# Minibinder design against a DsbA family protein

The target is a DsbA family protein from the Rhizobium/Agrobacterium group.

Target sequence: MTVIEYASMTCGHCANFHINIWPTLKKEFVDTGKVRFIIREFPFDPRSTAAFMLARCVGDDKWYATVDLMFRSQSTWARASDGKQGFLSALSMTGLDEKQLEACLADQALLDNVNKIAATGRELGVTSTPTFFINGNKYEGVIPVDEFRSIVEPLLKEAGK

Starting binder: MFKIKLDELTKEERKFLIDFRIGGPPFPPIPEKKLSPEDRKMRKKTIKRFKKYIKNNPKKVKKLIKKLPPEVRKNFKKDIKIILKS

A model of the two together, with the target as the first chain:
């Protein structure tokens, strides 16, 4: 079963979900192979757009780990007066250096792709973050663990048929 | 796919371009009312800073634009117009 999250990297509610709720959901549903979890870019501001671009430049194979890292470190980069230094600090353990950061943020095709993904989210009716699509149904706002279980467990049983 | 040649930019031009990508346009088409009060304040501060720089350094901005690939140049000019109208 597939769950899609439309998220903004500068959104406080998204950070709350990824810090406080996601670890339990990952362990219970994703690591067990029951759910495939997909994060889609839905930035509200250029800082969030830049964050998504940098997460892609770290490497697509590290996308989810990098996105998680950036949510956990949101307070250090999201509203830093020196945005470049904020990003470099948050991403220091990934091996991304200043030259790579600048090349990434100058990549027009990458910027256009982030905007295209966000446009698809708007076409699907996304107007706030986080927004989840679970088996084609839209859920707006942070989903607590118990609520997520109540939605997903019946659907997993139906798929078992 | 046209790449910006960062090695052909001055230090000041590169700083402006990168700062622009981190905090400038293009602003996603999200209504301002959907932003938190803090995000609205940050957007206003960012627009004011870029507007001041562009108005005070028109020759430097024009020189940077000429160094950009054609498709990037078109989008960059559009974003600058949005800032100046803001």

Every structure and outcome here reflects how a prediction model sees the interface, and none comes from the bench.

## The binder's N-terminal loop and helix 1

Mutant 1 changes the binder's Glu8 to Leu, and computed binding goes down. Neither side chain makes a lasting contact with the target, so the contacts do not explain the drop. Leucine may simply be less suited than glutamate to a loop position away from the interface. The starting design remains the parent.

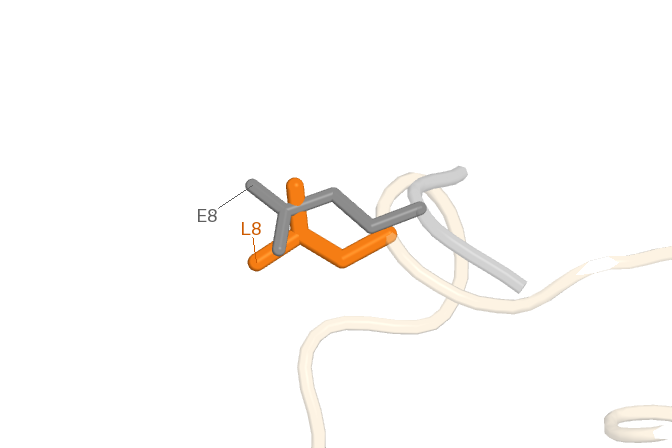
Glu8 to Leu, with no target residue near enough to draw; in the close-ups the old side chain is gray, the new one orange and target residues blue. Here and below, any dashes link polar atoms that lie close in one sampled model; the description keeps to bonds found in a majority of the models.

Mutant 2 combines Met1 to Leu, Leu6 to Tyr and Val72 to Thr, and the set is predicted to be very harmful. In the parent, Met1 rests on the target's Ala109, Leu6 on its Glu102, Ala103 and Ala106, and helix 4's Val72 on its Gln108. The mutant cannot be placed reliably on the target, leaving no new contacts to read. Tyrosine may be too bulky for the alanine patch, and threonine makes a nonpolar contact point more polar, but the effects cannot be separated. All three edits are dropped.

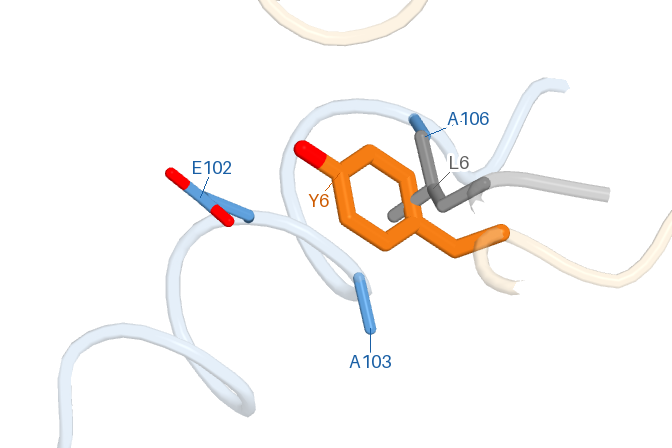
Leu6 to Tyr, beside the target's Glu102, Ala103 and Ala106.

Mutant 3 makes the edits Arg21 to Leu, Pro28 to Leu and Pro29 to Leu. Computed binding falls sharply. The parent's Arg21, in helix 1, hydrogen-bonds to the target's Leu105 backbone and to Gln108 while lying against its Leu105 and Leu111. Binder Pro28 only grazes the target's Phe44, Asp45 and Pro46, and Pro29 has no stable partner. The mutant finds no dependable binding position. Losing the arginine's hydrogen bonds could account for that, as could loosening a proline-rich loop, and the parent stays.

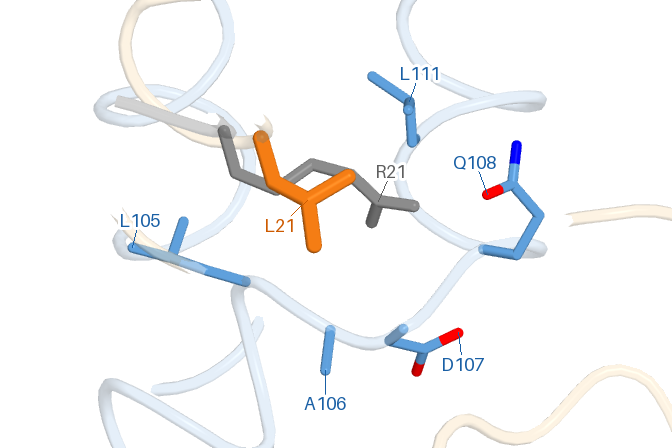
Arg21 to Leu, laid onto the parent's pose near the target's Leu105, Gln108 and Leu111.

Mutant 4 carries only Asp7 to Asn, which is predicted to be strongly harmful. Binder Asp7 has no persistent target contact, yet with asparagine the placement of the whole binder becomes uncertain. The contacts offer no reason for so large a response to removing one charge, and the edit is set aside.

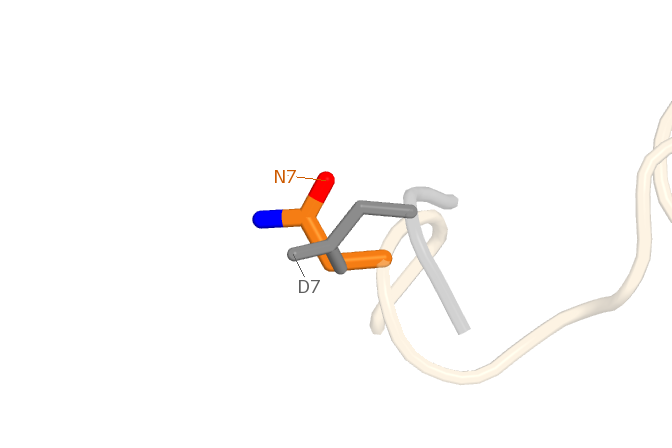
Asp7 to Asn, with no target residue close enough to show.

With Phe2 to Leu, Arg21 to Leu and Asp39 to Ser, mutant 5 sends computed binding far down. In the parent, Phe2 just brushes the target's Gln108, and Asp39 in helix 2 forms a salt bridge with the target's Arg79. Leucine cannot make the hydrogen bonds of binder Arg21, nor serine the salt bridge, and no trustworthy complex emerges. The edit shared with mutant 3 casts suspicion on position 21 without proving it responsible. The parent is unchanged.

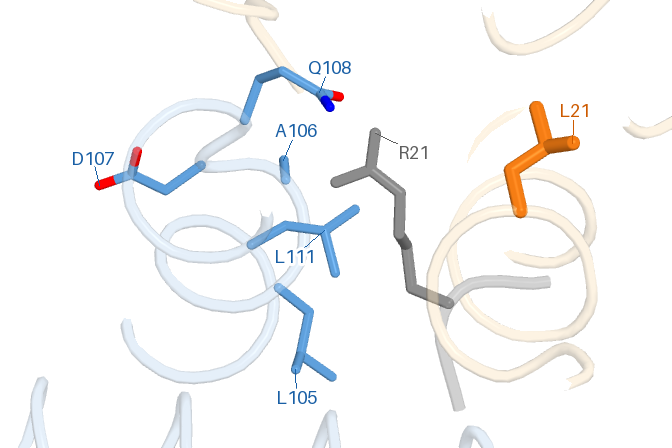
Arg21 to Leu in mutant 5, overlaid on the parent's pose by the target's Leu105, Gln108 and Leu111.

Mutant 6 changes just Arg21 to Met, and computed binding again drops steeply. Methionine is long and flexible enough to imitate the arginine's stalk against the target's Leu105 and Leu111, but it has no group to donate hydrogen bonds to the Leu105 backbone or Gln108. The binder loses its well-defined position. Because this edit stands alone, it shows that the position matters and suggests that nonpolar contact is not enough there. Arg21 is retained.

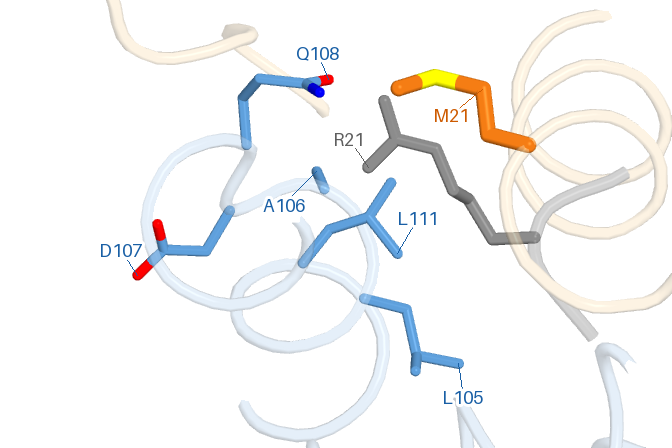
Arg21 to Met, superimposed on the parent's pose with the target's Leu105, Gln108 and Leu111.

## Helix 1 and the long loop that follows it

Mutant 7, Ile30 to Met, is predicted to be harmless, with essentially no change in computed binding. Both binder side chains lie against the target's Phe44. That aromatic ring seems to accept either a branched or an unbranched hydrophobic neighbor. With nothing gained, the parent keeps Ile30.

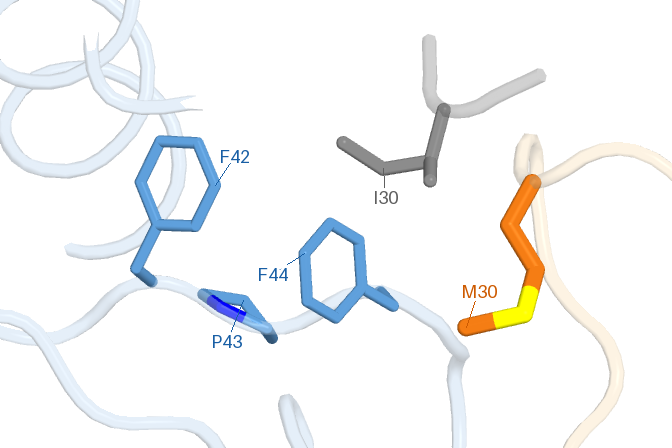
Ile30 to Met, next to the target's Phe42, Pro43 and Phe44.

Mutant 8 brings together Leu6 to Ala, Arg21 to Gln and Lys34 to Ser, and computed binding goes down a long way. Alanine offers less surface than the binder's Leu6 to the target's Glu102, Ala103 and Ala106. Glutamine can hydrogen-bond but is shorter than arginine and uncharged, and serine probably cannot reach the target's Thr127 backbone as binder Lys34 does. The mutant has no reliable placement, and any of these losses might contribute. None of the edits is carried forward.

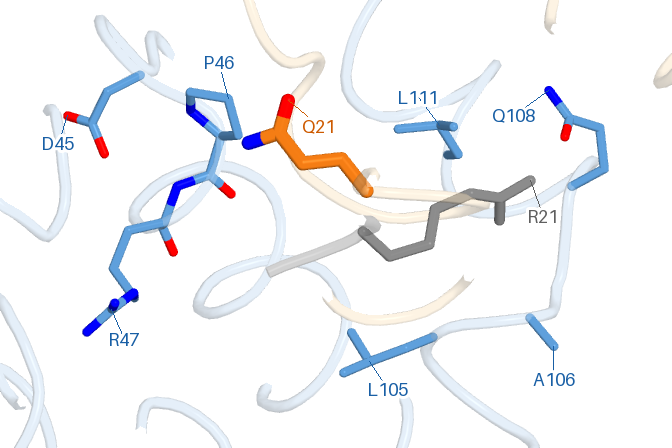
Arg21 to Gln, laid onto the parent's pose among target residues including Arg47, Leu105, Gln108 and Leu111.

In mutant 9 the edits are Ile22 to Val, Pro28 to Gly and Arg43 to Trp. Together they are predicted to be very harmful. The parent's Ile22 nestles among the target's Arg47, Gly83, Lys84, Phe87 and Leu105, and makes a backbone-to-backbone hydrogen bond with Arg47. Valine's backbone still hydrogen-bonds to Arg47, though no longer to its backbone, and the smaller side chain stops pressing against Arg47 and Lys84.

Binder positions 28 and 43 also lose their faint touches around the target's Phe44, and binder Arg14 leaves the target's Glu102. An underfilled pocket is a plausible cause, but so is a floppier loop with glycine. The parent stands.

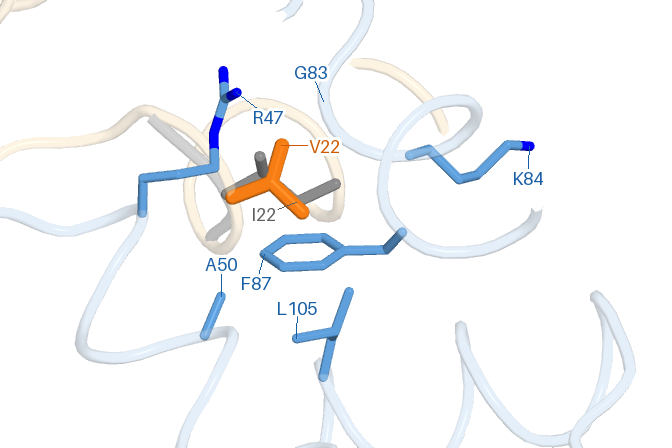
Ile22 to Val, surrounded by the target's Arg47, Ala50, Gly83, Lys84, Phe87 and Leu105.

Mutant 10 has Arg21 to Glu, Ile30 to Thr and Lys34 to Leu, and its computed binding is far lower. Glutamate reverses the charge at binder position 21 and cannot donate a hydrogen bond to the target's Leu105 backbone. Threonine is a more polar neighbor for the target's Phe44, and leucine lacks the amine that reaches the target's Thr127. The model cannot settle on a complex, so these remain possible reasons only. The edits are discarded.

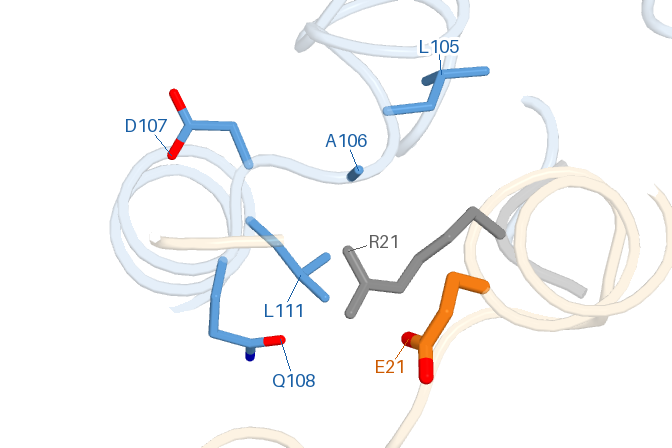
Arg21 to Glu, overlaid on the parent's pose near the target's Leu105, Asp107, Gln108 and Leu111.

## Around the start of the binder's helix 2

Mutant 11 combines Asp7 to Asn, Phe20 to Trp and Ser36 to Pro, and computed binding goes up. None of the new side chains holds a target contact, and position 36 gives up serine's glancing touch on the target's Arg79. The gains appear elsewhere: binder Arg21 reaches the target's Ala106, and binder Leu35 meets its Phe44. Binder Asp39 also comes near the target's Asp45, a pairing of like charges.

Proline may stiffen the turn into helix 2, or tryptophan may support the binder's fold, but no edit can be credited individually. Asp7 to Asn, very harmful alone in mutant 4, is evidently tolerated in this company. Mutant 11 becomes the parent, with all three edits.

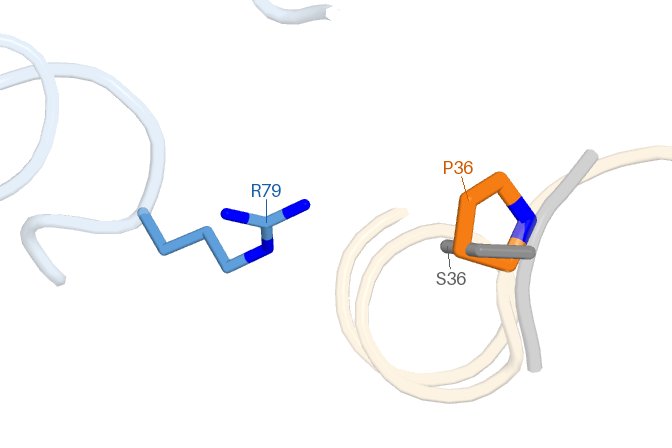
Ser36 to Pro, with the target's Arg79.

Mutant 12 adds Asp39 to Ser, an edit predicted to be helpful. The parent's aspartate makes a salt bridge with the target's Arg79 but sits close to the target's negative Asp45. Serine gives up the salt bridge, hydrogen-bonds to Asp45 and fits against both Asp45 and Phe44. Replacing a repulsion with a hydrogen bond probably outweighs the lost ion pair.

Binder Pro36 now touches the target's Phe44, Pro26 its Leu111 and Leu6 its Ala103. Meanwhile, binder Arg14 loses its contact and salt bridge with the target's Glu102, and Arg21 leaves the target's Ala106. The same edit was part of mutant 5, a reminder that a harmful combination says little about each member. Mutant 12 is the new parent.

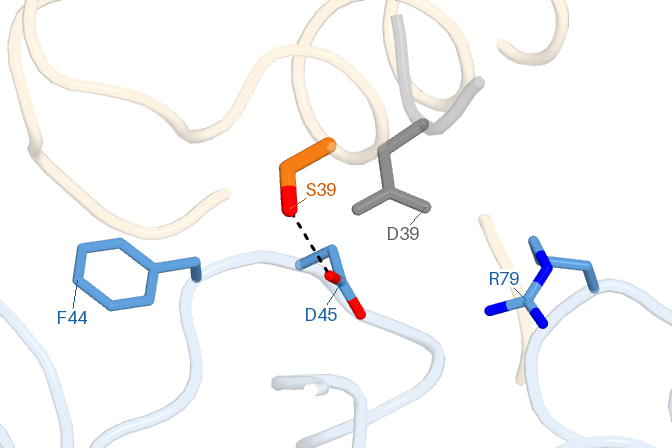
Asp39 to Ser, beside the target's Phe44, Asp45 and Arg79.

## Contacts around the target's Phe44, Pro46 and Arg47

Mutant 13 changes Phe27 to Met, and computed binding goes down sharply. The binder's phenylalanine lies against the target's Pro46, whereas methionine finds no lasting partner. The damage spreads: binder Leu6 parts from the target's Ala103, Ile18 from its Lys84 and Pro26 from its Leu111. Aromatic rings stack well on proline, and this pairing may help seat the rest of the binder. Phe27 stays.

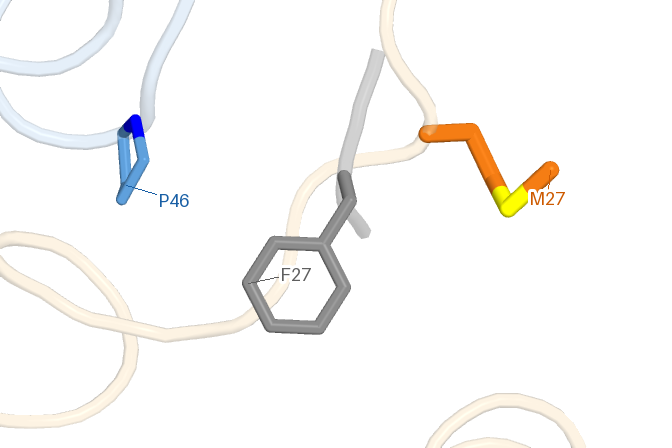
Phe27 to Met, with the target's Pro46.

Ile22 to Met, in mutant 14, is predicted to be very harmful. Methionine keeps the backbone pairing with the target's Arg47, adds a further hydrogen bond from its backbone to that residue, and still touches the target's Gly83, Lys84, Phe87 and Leu105. However, it no longer lies snugly against Arg47, and the binder shifts. Binder Ile18 loses the target's Lys84, and Ser39 loses its close fit against the target's Phe44 and Asp45.

Read alongside the valine in mutant 9, this suggests a pocket that wants isoleucine's particular size and branching, although only methionine is tested alone. The parent keeps Ile22.

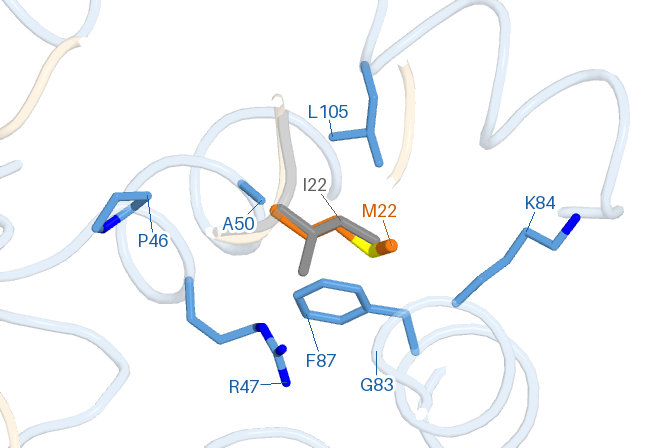
Ile22 to Met, among target residues including Arg47, Gly83, Lys84, Phe87 and Leu105.

Mutant 15 joins Arg21 to Met, Pro28 to Phe and Pro29 to Asp, and computed binding plunges. In this parent, Pro28 rests on the target's Phe44 and Asp45, and Pro29 on its Arg122, so the edits remove contacting prolines as well as the hydrogen bonds of binder Arg21. Aspartate could in principle pair with Arg122, but the predicted placement is too uncertain to tell. Methionine at 21 was very harmful alone on the earlier parent, so the loop edits cannot be judged here. All are dropped.

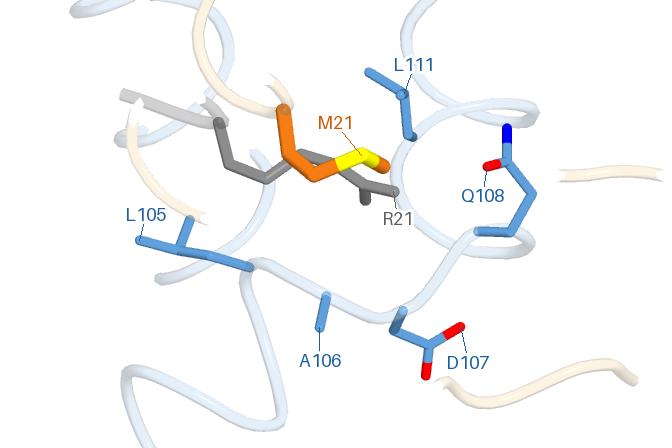
Arg21 to Met in mutant 15, near the target's Leu105, Gln108 and Leu111.

Mutant 16, Pro36 to Met, is predicted to be harmful. The binder's proline touches the target's Phe44, while methionine makes no stable contact. Nearby, binder Ser39 loses its hydrogen bond to the target's Asp45 and its fit against Phe44 and Asp45. A new contact between binder Pro28 and the target's Pro43 does not make up for this. Proline's rigid backbone may be what holds the start of helix 2 in place, and Pro36 is kept.

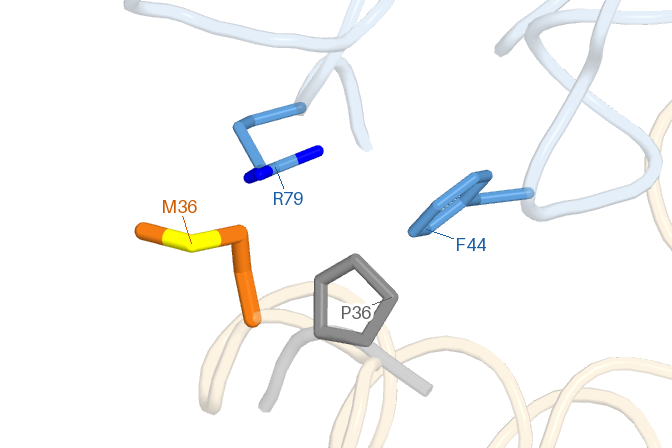
Pro36 to Met, with the target's Phe44 and Arg79.

Mutant 17 changes Phe27 to Ile, and computed binding is much reduced. Like methionine, isoleucine fails to hold the target's Pro46, and binder Leu6, Ile18 and Pro26 lose the same contacts as in mutant 13. Binder Arg14 regains its salt bridge with the target's Glu102, and Pro29 reaches the target's Phe42, without rescuing the design. With both aliphatic replacements faring badly, the flat ring seems to matter beyond hydrophobicity. The parent is unchanged.

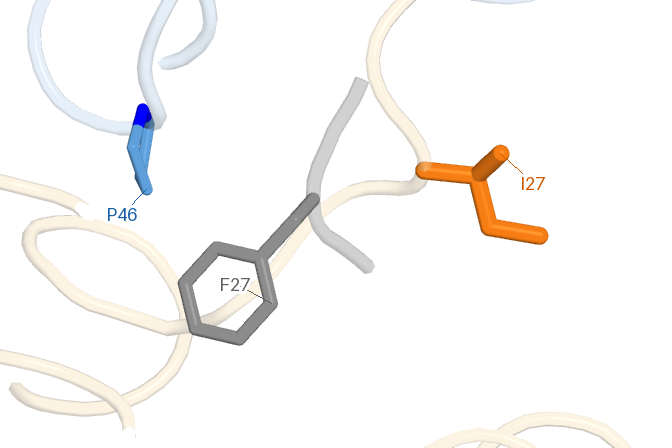
Phe27 to Ile, next to the target's Pro46.

## The target's Glu102 to Ala106 patch

Mutant 18 carries Leu6 to Tyr by itself, and the edit is predicted to be strongly harmful. The binder's leucine covers the target's Glu102, Ala103 and Ala106. Tyrosine keeps Glu102 and Ala106 and gains a hydrogen bond to the Glu102 backbone, but loses Ala103. Binder Arg21 also comes off the target's Leu111, and Val72 off its Gln108. The larger ring probably props the binder away from this surface, costing more than the hydrogen bond returns. Leu6 is retained.

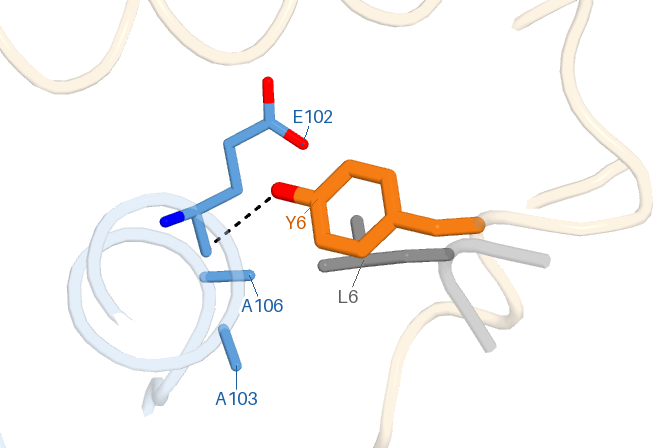
Leu6 to Tyr in mutant 18, against the target's Glu102, Ala103 and Ala106.

## The resulting design

The best design overall is mutant 12, which carries Asp7 to Asn, Phe20 to Trp, Ser36 to Pro and Asp39 to Ser. Its computed binding is far better than that of the starting design, and its interface is predicted with confidence.

Final binder: MFKIKLNELTKEERKFLIDWRIGGPPFPPIPEKKLPPESRKMRKKTIKRFKKYIKNNPKKVKKLIKKLPPEVRKNFKKDIKIILKS

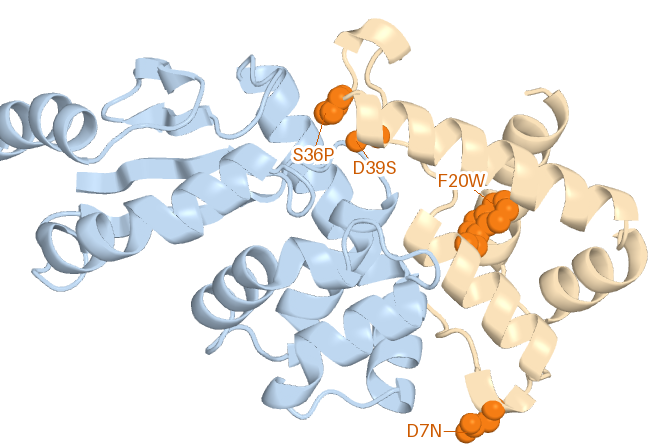
The final complex, with the target pale blue, the binder pale orange and the side chains that differ from the start as orange spheres.

## What this target wants from a binder

The predictions favor an interface anchored at the end of the binder's helix 1. Arginine at 21 supplies hydrogen bonds to the target's Leu105 backbone and Gln108, along with a long stalk against Leu111. Isoleucine at 22 fills the pocket formed by the target's Arg47, Gly83, Lys84, Phe87 and Leu105. On either side, the preferred residues are a leucine at binder position 6 over the target's Ala103 and Ala106, and an aromatic phenylalanine at 27 on its Pro46.

Around the target's Phe44 and Asp45, the predictions favor proline at binder position 36 and a small, neutral hydrogen-bond donor, serine, at 39. Position 30 accepts isoleucine or methionine. Binder prolines 26, 28 and 29 all touch the target, although none is tested alone, and the individual worth of Asn7 and Trp20 is also unresolved.

The predictions argue against replacing binder Arg21, reshaping the side chain at 22, removing the ring at 27, putting a bulky aromatic at 6, or placing an acid beside the target's Asp45. A new hydrogen bond or salt bridge does not appear to pay when it comes with a poorer fit across the rest of the interface.